Binder design against an RNA-binding protein from a Clostridiaceae bacterium

The target was an RNA-binding protein from a Clostridiaceae bacterium, possibly just one domain of it, and the binder was a helical miniprotein of 93 residues.

Target sequence: MTSFVHDIRPGMVVRSVAGHDKNSSYLVLQTAADRVWLCDGSSRPVSKLKLKNVRHVRIVDPDEQTEFLEDLQKLGDDGQKNARIRQLLSPYNLKHPLNPARNEGGT

Starting binder: MSYEEKERIVEELIAMFVEAIFRGDKERFREARRRLYRLMRESAESYRIIIRNVRKAIERLRREPPSEAVQTAIELLEQMLEYAELLDEAANQ

Backbone model:
Amino acid sequence: MTSFVHDIRPGMVVRSVAGHDKNSSYLVLQTAADRVWLCDGSSRPVSKLKLKNVRHVRIVDPDEQTEFLEDLQKLGDDGQKNARIRQLLSPYNLKHPLNPARNEGGT
Amino acid sequence: MSYEEKERIVEELIAMFVEAIFRGDKERFREARRRLYRLMRESAESYRIIIRNVRKAIERLRREPPSEAVQTAIELLEQMLEYAELLDEAANQ
């Protein structure tokens, strides 16, 4: 039984709060028990979902985006799915950088 | 919609959110959560009303005898304030 605090559902946008991918945003594609399968359409495309425990993510947008998920399943091509997911996530990826050195460019 | 009507709706949704947690009613909790988060995105006025009233609800809950339900309600309302911070940054000109 999922607790109220960890009530993460498919279609939500979450942010990682631990590990190498800390502060990255993902679309939740699947859930089971205390686990979530995440996609960013880039380093974690639909063919290579990231598995995390619910305790290591934070809900950013609890909109389950039912229509988006339905539309996603209608696409026959993973590249098209990944592109749509990248578009969905772009507003969230720049909101809370936890790495202040990110904007250091070249030499 | 007038400010007073928006505030009444927000107060009702926060009460529904908290009551659902106390009753263990996940379906009603999910409905209240969805509607509150959607309203925050719809206008700056709704956003401010929600933030103000969520803070009031947290203050009242902190005066209640400690319980798992009280702690859960506070934690989830604080999570809503964290989401509001994300929206504030996104809404900057």

The site ran from the target's N-terminus, where helical F4 led into a loop bearing V5, D7 and R9, across to the strand from R58 to D61 and the adjoining P62. The binder met it mainly with its second and fourth helices. Every structure and binding outcome here was computed, with nothing measured. Each trial edited the parent sequence, meaning the best design up to that point, and was compared with it.

Trial 1. The edits F29→Y/R33→N changed the binder's second helix, where F29 lay against target F4, and R33 touched P62 and held D7 by a salt bridge and a backbone hydrogen bond. When they were introduced, the predicted complex was weaker. No reliable binding position emerged. Asparagine lacks arginine's reach and charge, and tyrosine adds a polar hydroxyl, so either could have been responsible.

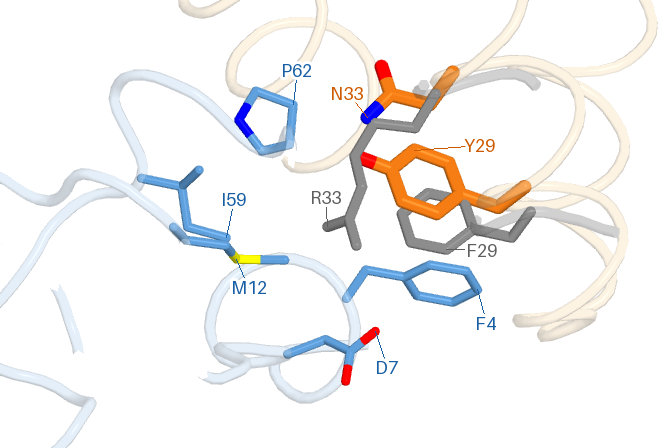
F29→Y/R33→N near target F4, D7 and P62, with old side chains gray, new ones orange and target residues blue. The close-ups each come from a single predicted structure, whose polar contacts are dashed; some don't hold up in repeat predictions, and the text doesn't count them.

Trial 2. F29→E replaced the ring beside target F4 with a carboxylate. Owing to this edit, the modelled complex weakened greatly. Its geometry became uncertain, probably because an acid is a poor partner for a phenyl ring and could also repel target D7.

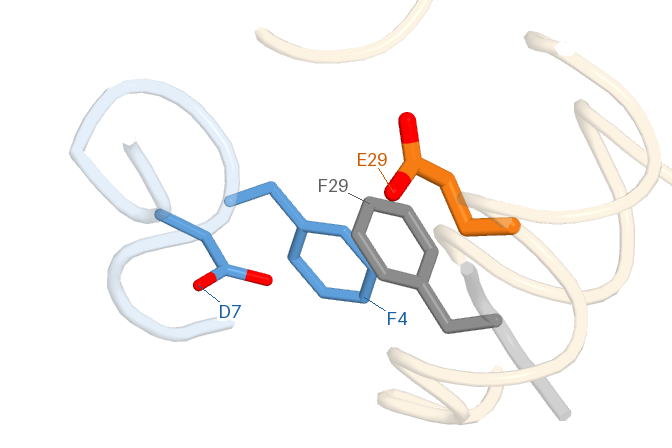
F29→E with target F4 and D7.

Trial 3. F29→M/Y83→Q removed the aromatic contact with target F4 along with a fourth-helix tyrosine that rested on target V60 and D61. This variant's predicted grip was far looser than the parent's. It could not be placed with confidence. Flexible side chains may have fitted less snugly than the rings, though the cost could not be assigned to either edit.

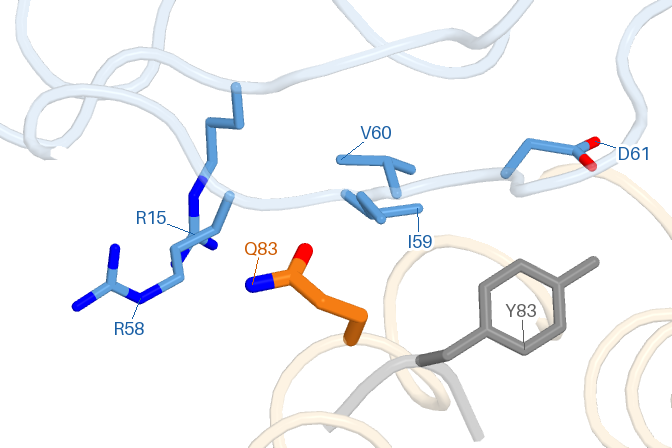
Y83→Q with target R58, I59, V60 and D61.

Trial 4. L76→R altered a fourth-helix leucine in contact with target F4 and V5. The computed outcome, relative to the parent sequence, was a large loss. No dependable arrangement of the complex remained, as might be expected if a long, charged side chain intruded on a hydrophobic patch.

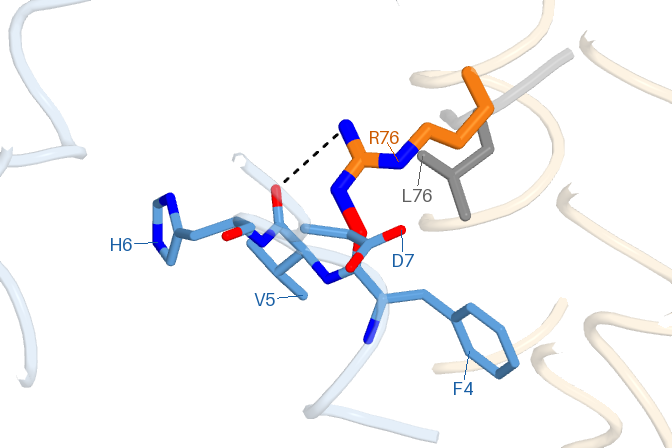
L76→R with target F4, V5, H6 and D7.

Trial 5. E82→Y exchanged a fourth-helix glutamate that formed a salt bridge with target R58. With it in place, the predicted complex was weaker. The tyrosine leaned on R58 and hydrogen-bonded to target R15, but these neutral contacts apparently did not repay the lost charge pairing.

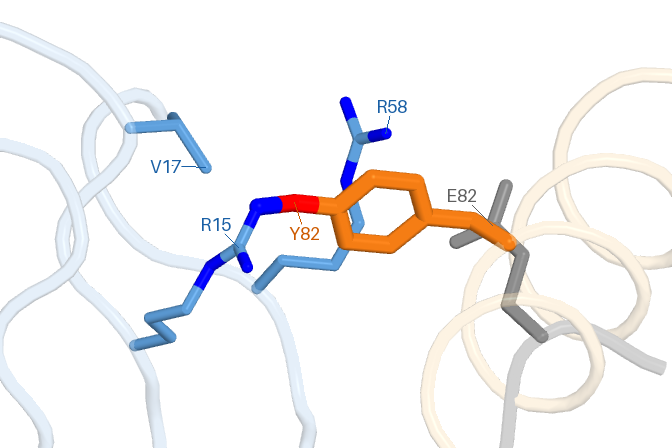
E82→Y with target R15, V17 and R58.

Trial 6. F29→L put a branched aliphatic side chain in place of the ring touching target F4. As a result, the modelled complex weakened, and its arrangement was left in doubt. The penalty was smaller than with glutamate, suggesting that hydrophobicity helped but could not replace phenylalanine's broad, flat face.

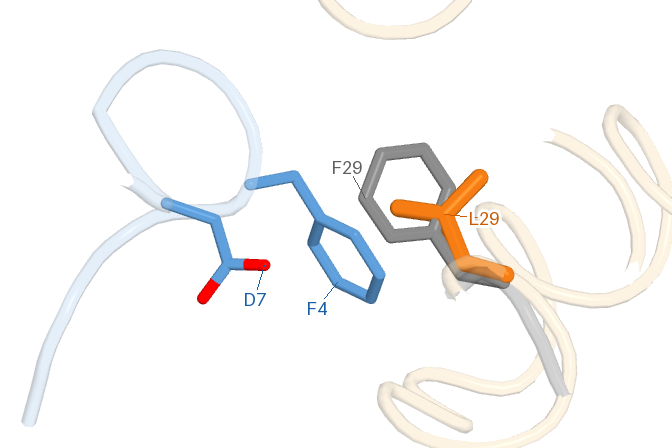
F29→L near target F4 and D7, with the variant superimposed on the parent's pose.

Trial 7. E85→S shortened a fourth-helix residue that had no persistent contact with the target. The variant's predicted grip was tighter than before. Serine made no lasting contact either, while the binder shifted and gave up the salt bridges from its R33 to target D7 and from its R41 to target D61. The contacts did not explain the gain. S85 was carried forward.

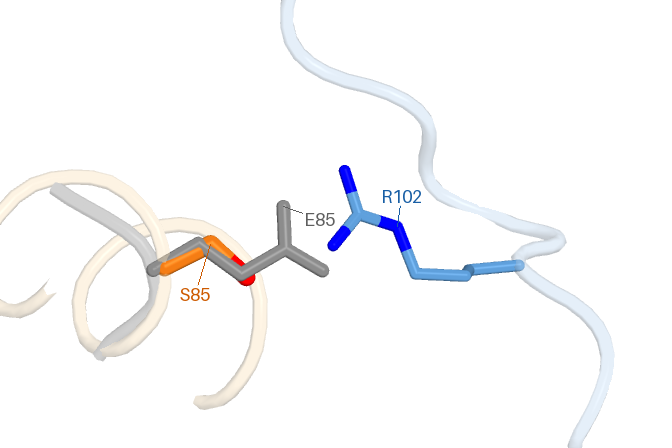
E85→S near target R102, with the old binder superimposed on the new pose.

Trial 8. Q79→E/Y83→T changed the fourth helix opposite the target strand, where Q79 now only grazed R58 and I59, and Y83 lay against D61. The computed outcome for the pair was a gain. E79 settled against R58, and both new side chains hydrogen-bonded to the backbone of I59. As the binder moved, its R33 regained its hold on target D7, and its K26 traded a backbone bond to T2 for a salt bridge with D7, although L76 left V5. A smaller residue at 83 and an acid near R58 plausibly suited the strand's edge, but neither was tested alone. Both joined the parent sequence.

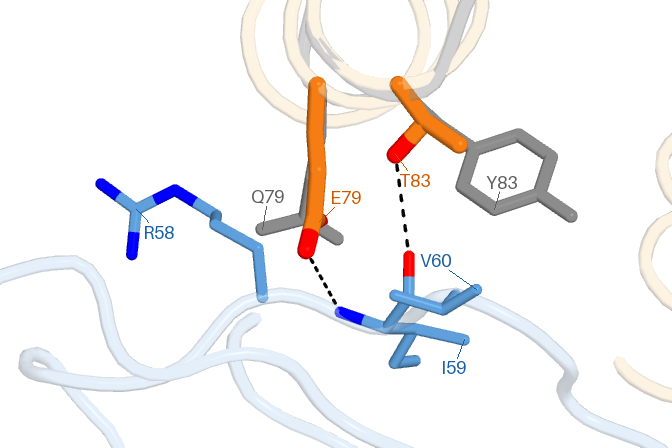
Q79→E/Y83→T with target R58, I59 and V60, the old binder superimposed on the new pose.

Trial 9. F29→Y, this time by itself, added a hydroxyl to the ring contacting target F4. When it was introduced, the predicted complex was weaker. Tyrosine still met F4, but the salt bridge between binder K26 and target D7 disappeared. There may have been little room for a polar tip here.

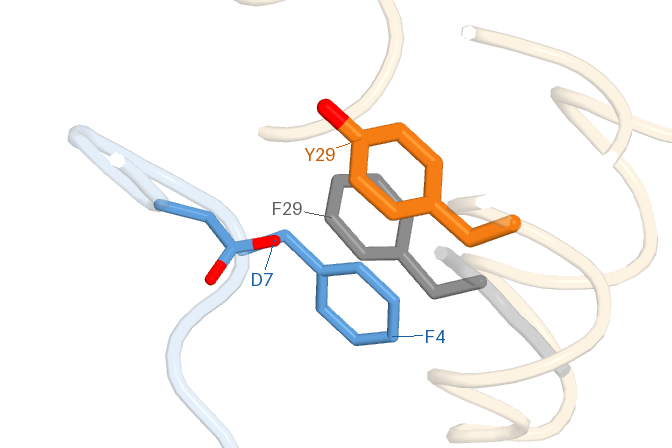
F29→Y with target F4 and D7.

Trial 10. R30→W replaced a second-helix arginine that paired with target D7 and lay against target R9, despite their like charges. Owing to the edit, the modelled complex weakened sharply. No trustworthy placement was found. Any relief from repulsion was presumably outweighed by losing the salt bridge or accommodating a bulky indole.

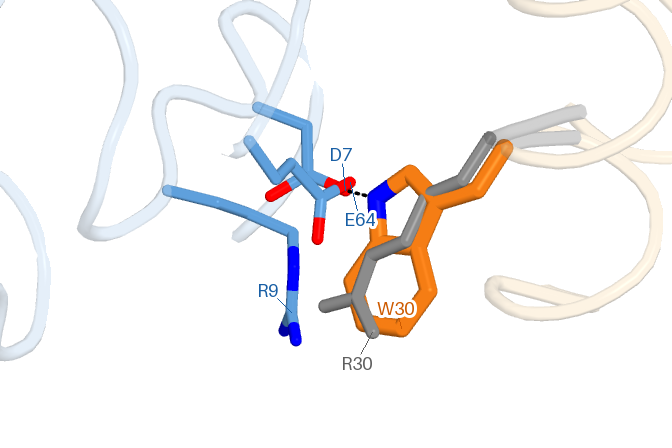
R30→W with target D7, R9 and E64.

Trial 11. F29→N set a small amide where the ring met target F4. The variant's predicted grip was much looser than before. Asparagine still touched F4, but the binder shifted, its L76 picking up target V5 as E75 lost it and its R30 pressing against target D7. Mere contact with F4 seemed insufficient without a large nonpolar surface behind it.

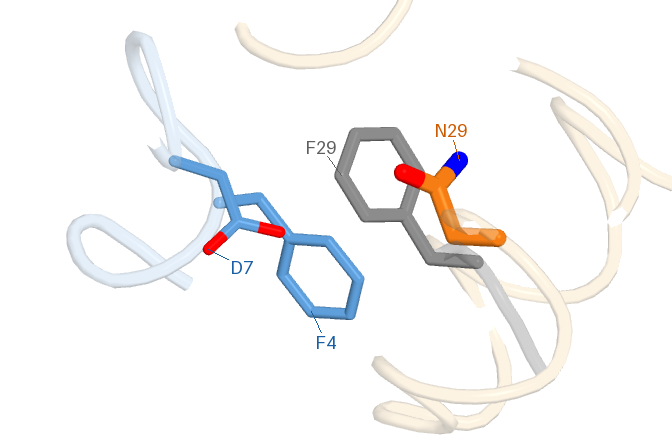
F29→N with target F4 and D7.

Trial 12. L86→E changed a fourth-helix leucine resting on target R15. Against the parent sequence, the computed outcome was a large gain. The glutamate kept that contact, reached target L94 and formed salt bridges with R15 and R58. The binder also shifted, bringing its E79 against target I59 and letting its T83 hydrogen-bond to R58. Glutamate likely suited this spot because its methylenes could pack while its carboxylate complemented the arginines. E86 was kept.

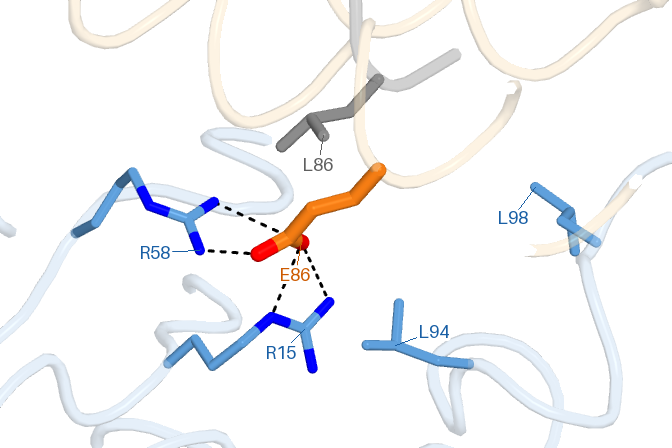
L86→E with target R15, R58, L94 and L98.

Trial 13. Y37→E replaced a second-helix tyrosine spread across target I59, V60 and P62. With this edit, the predicted complex was far weaker, and the binder had no well-defined position. The change probably uncovered a nonpolar surface while bringing negative charge near target D61 and D63.

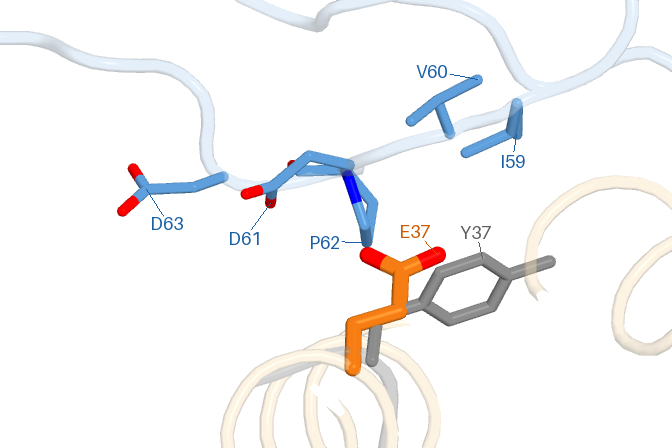
Y37→E near target I59 through D63, with the variant superimposed on the parent's pose.

Trial 14. Y47→F removed a hydroxyl from a third-helix residue with no regular target contact. In consequence, the modelled complex weakened. Phenylalanine made no regular contact either, yet binder E79 lost its packing on target I59, and E86 its packing on R15. The effect seemed indirect, and its cause was unclear.

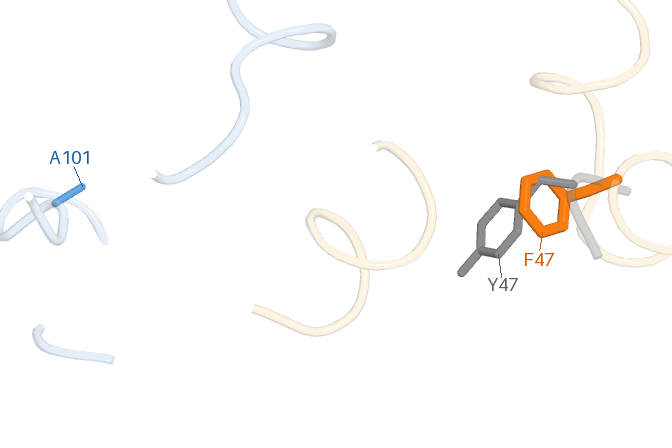
Y47→F near target A101.

Trial 15. E86→D took one methylene from the binder glutamate that bridged target R15 and R58 and lay against R15 and L94. The variant's predicted grip was far looser than before. Aspartate retained the salt bridges but lost the packing, while binder E79 no longer rested on target I59 and T83 lost its hydrogen bond to R58. Length thus appeared to matter as well as charge.

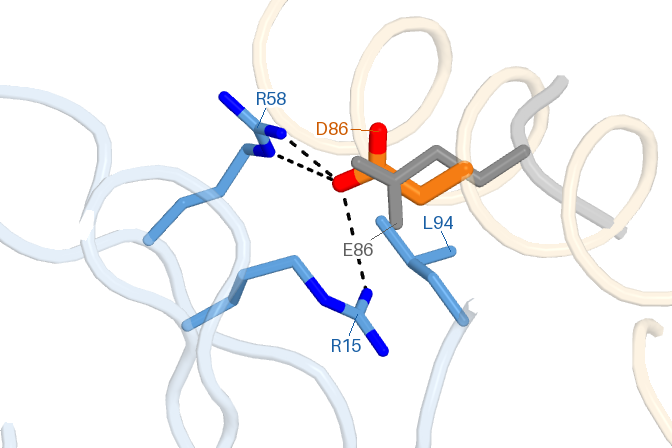
E86→D with target R15, R58 and L94.

Trial 16. A44→V/T83→L enlarged a third-helix alanine with no stable target contact and a threonine that touched target V60 and hydrogen-bonded to R58 and the I59 backbone. The computed outcome was a loss. V44 just brushed target P100, and L83 kept only the V60 contact. Binder E79 also let go of I59 and E82 stopped packing on R58, despite new contacts elsewhere, including binder L87 with target L98. Losing threonine's hydroxyl was a plausible cause, though a contribution from V44 could not be excluded.

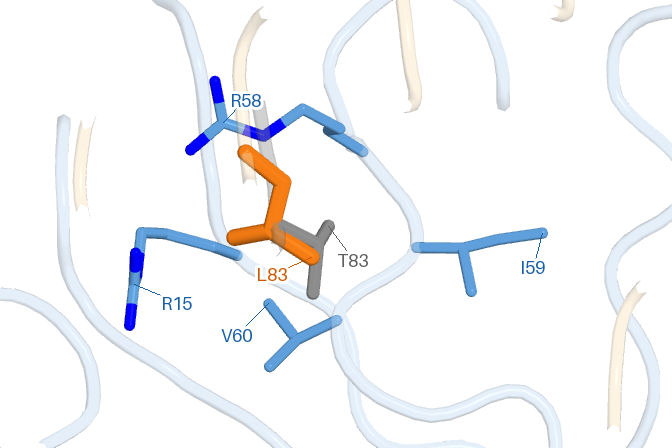
T83→L with target R15, R58, I59 and V60.

The best design came from trial 12 and carried Q79→E/Y83→T/E85→S/L86→E, all on the fourth helix. Its interface was confidently modelled, and it was predicted to bind far better than the starting binder.

Final binder: MSYEEKERIVEELIAMFVEAIFRGDKERFREARRRLYRLMRESAESYRIIIRNVRKAIERLRREPPSEAVQTAIELLEEMLETASELDEAANQ

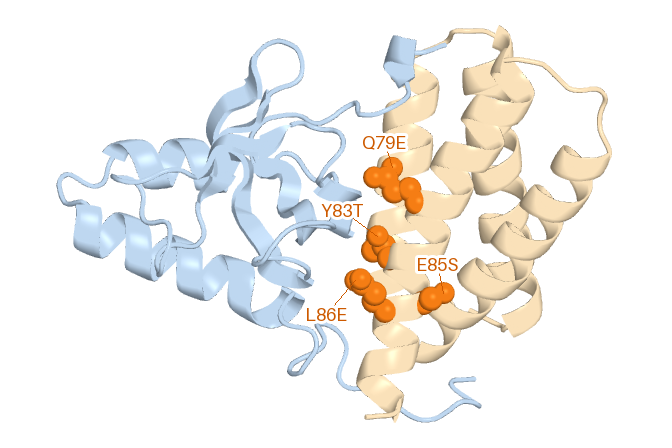
The whole final complex, with the target pale blue, the binder pale orange and side chains that differ from the start as orange spheres.

The predictions favored a binder that covered target F4 with nonpolar side chains at I21, F29 and L76, with phenylalanine preferred to every alternative tried at 29. They favored basic residues facing target D7, supplied by K26, R30 and R33, and the ring of Y37 over target I59, V60 and P62. Opposite target R15 and R58, they favored glutamates at 82 and especially 86, where both reach and charge counted. Binder E79 and T83 were favored as a pair that hydrogen-bonded to the target's I59 backbone, while S85 and Y47 were preferred for reasons the contacts left open. The changes to avoid, by these predictions, were charged or polar groups against the hydrophobic patches, aromatics in place of the salt bridges at 30 and 82, and a shorter acid at 86.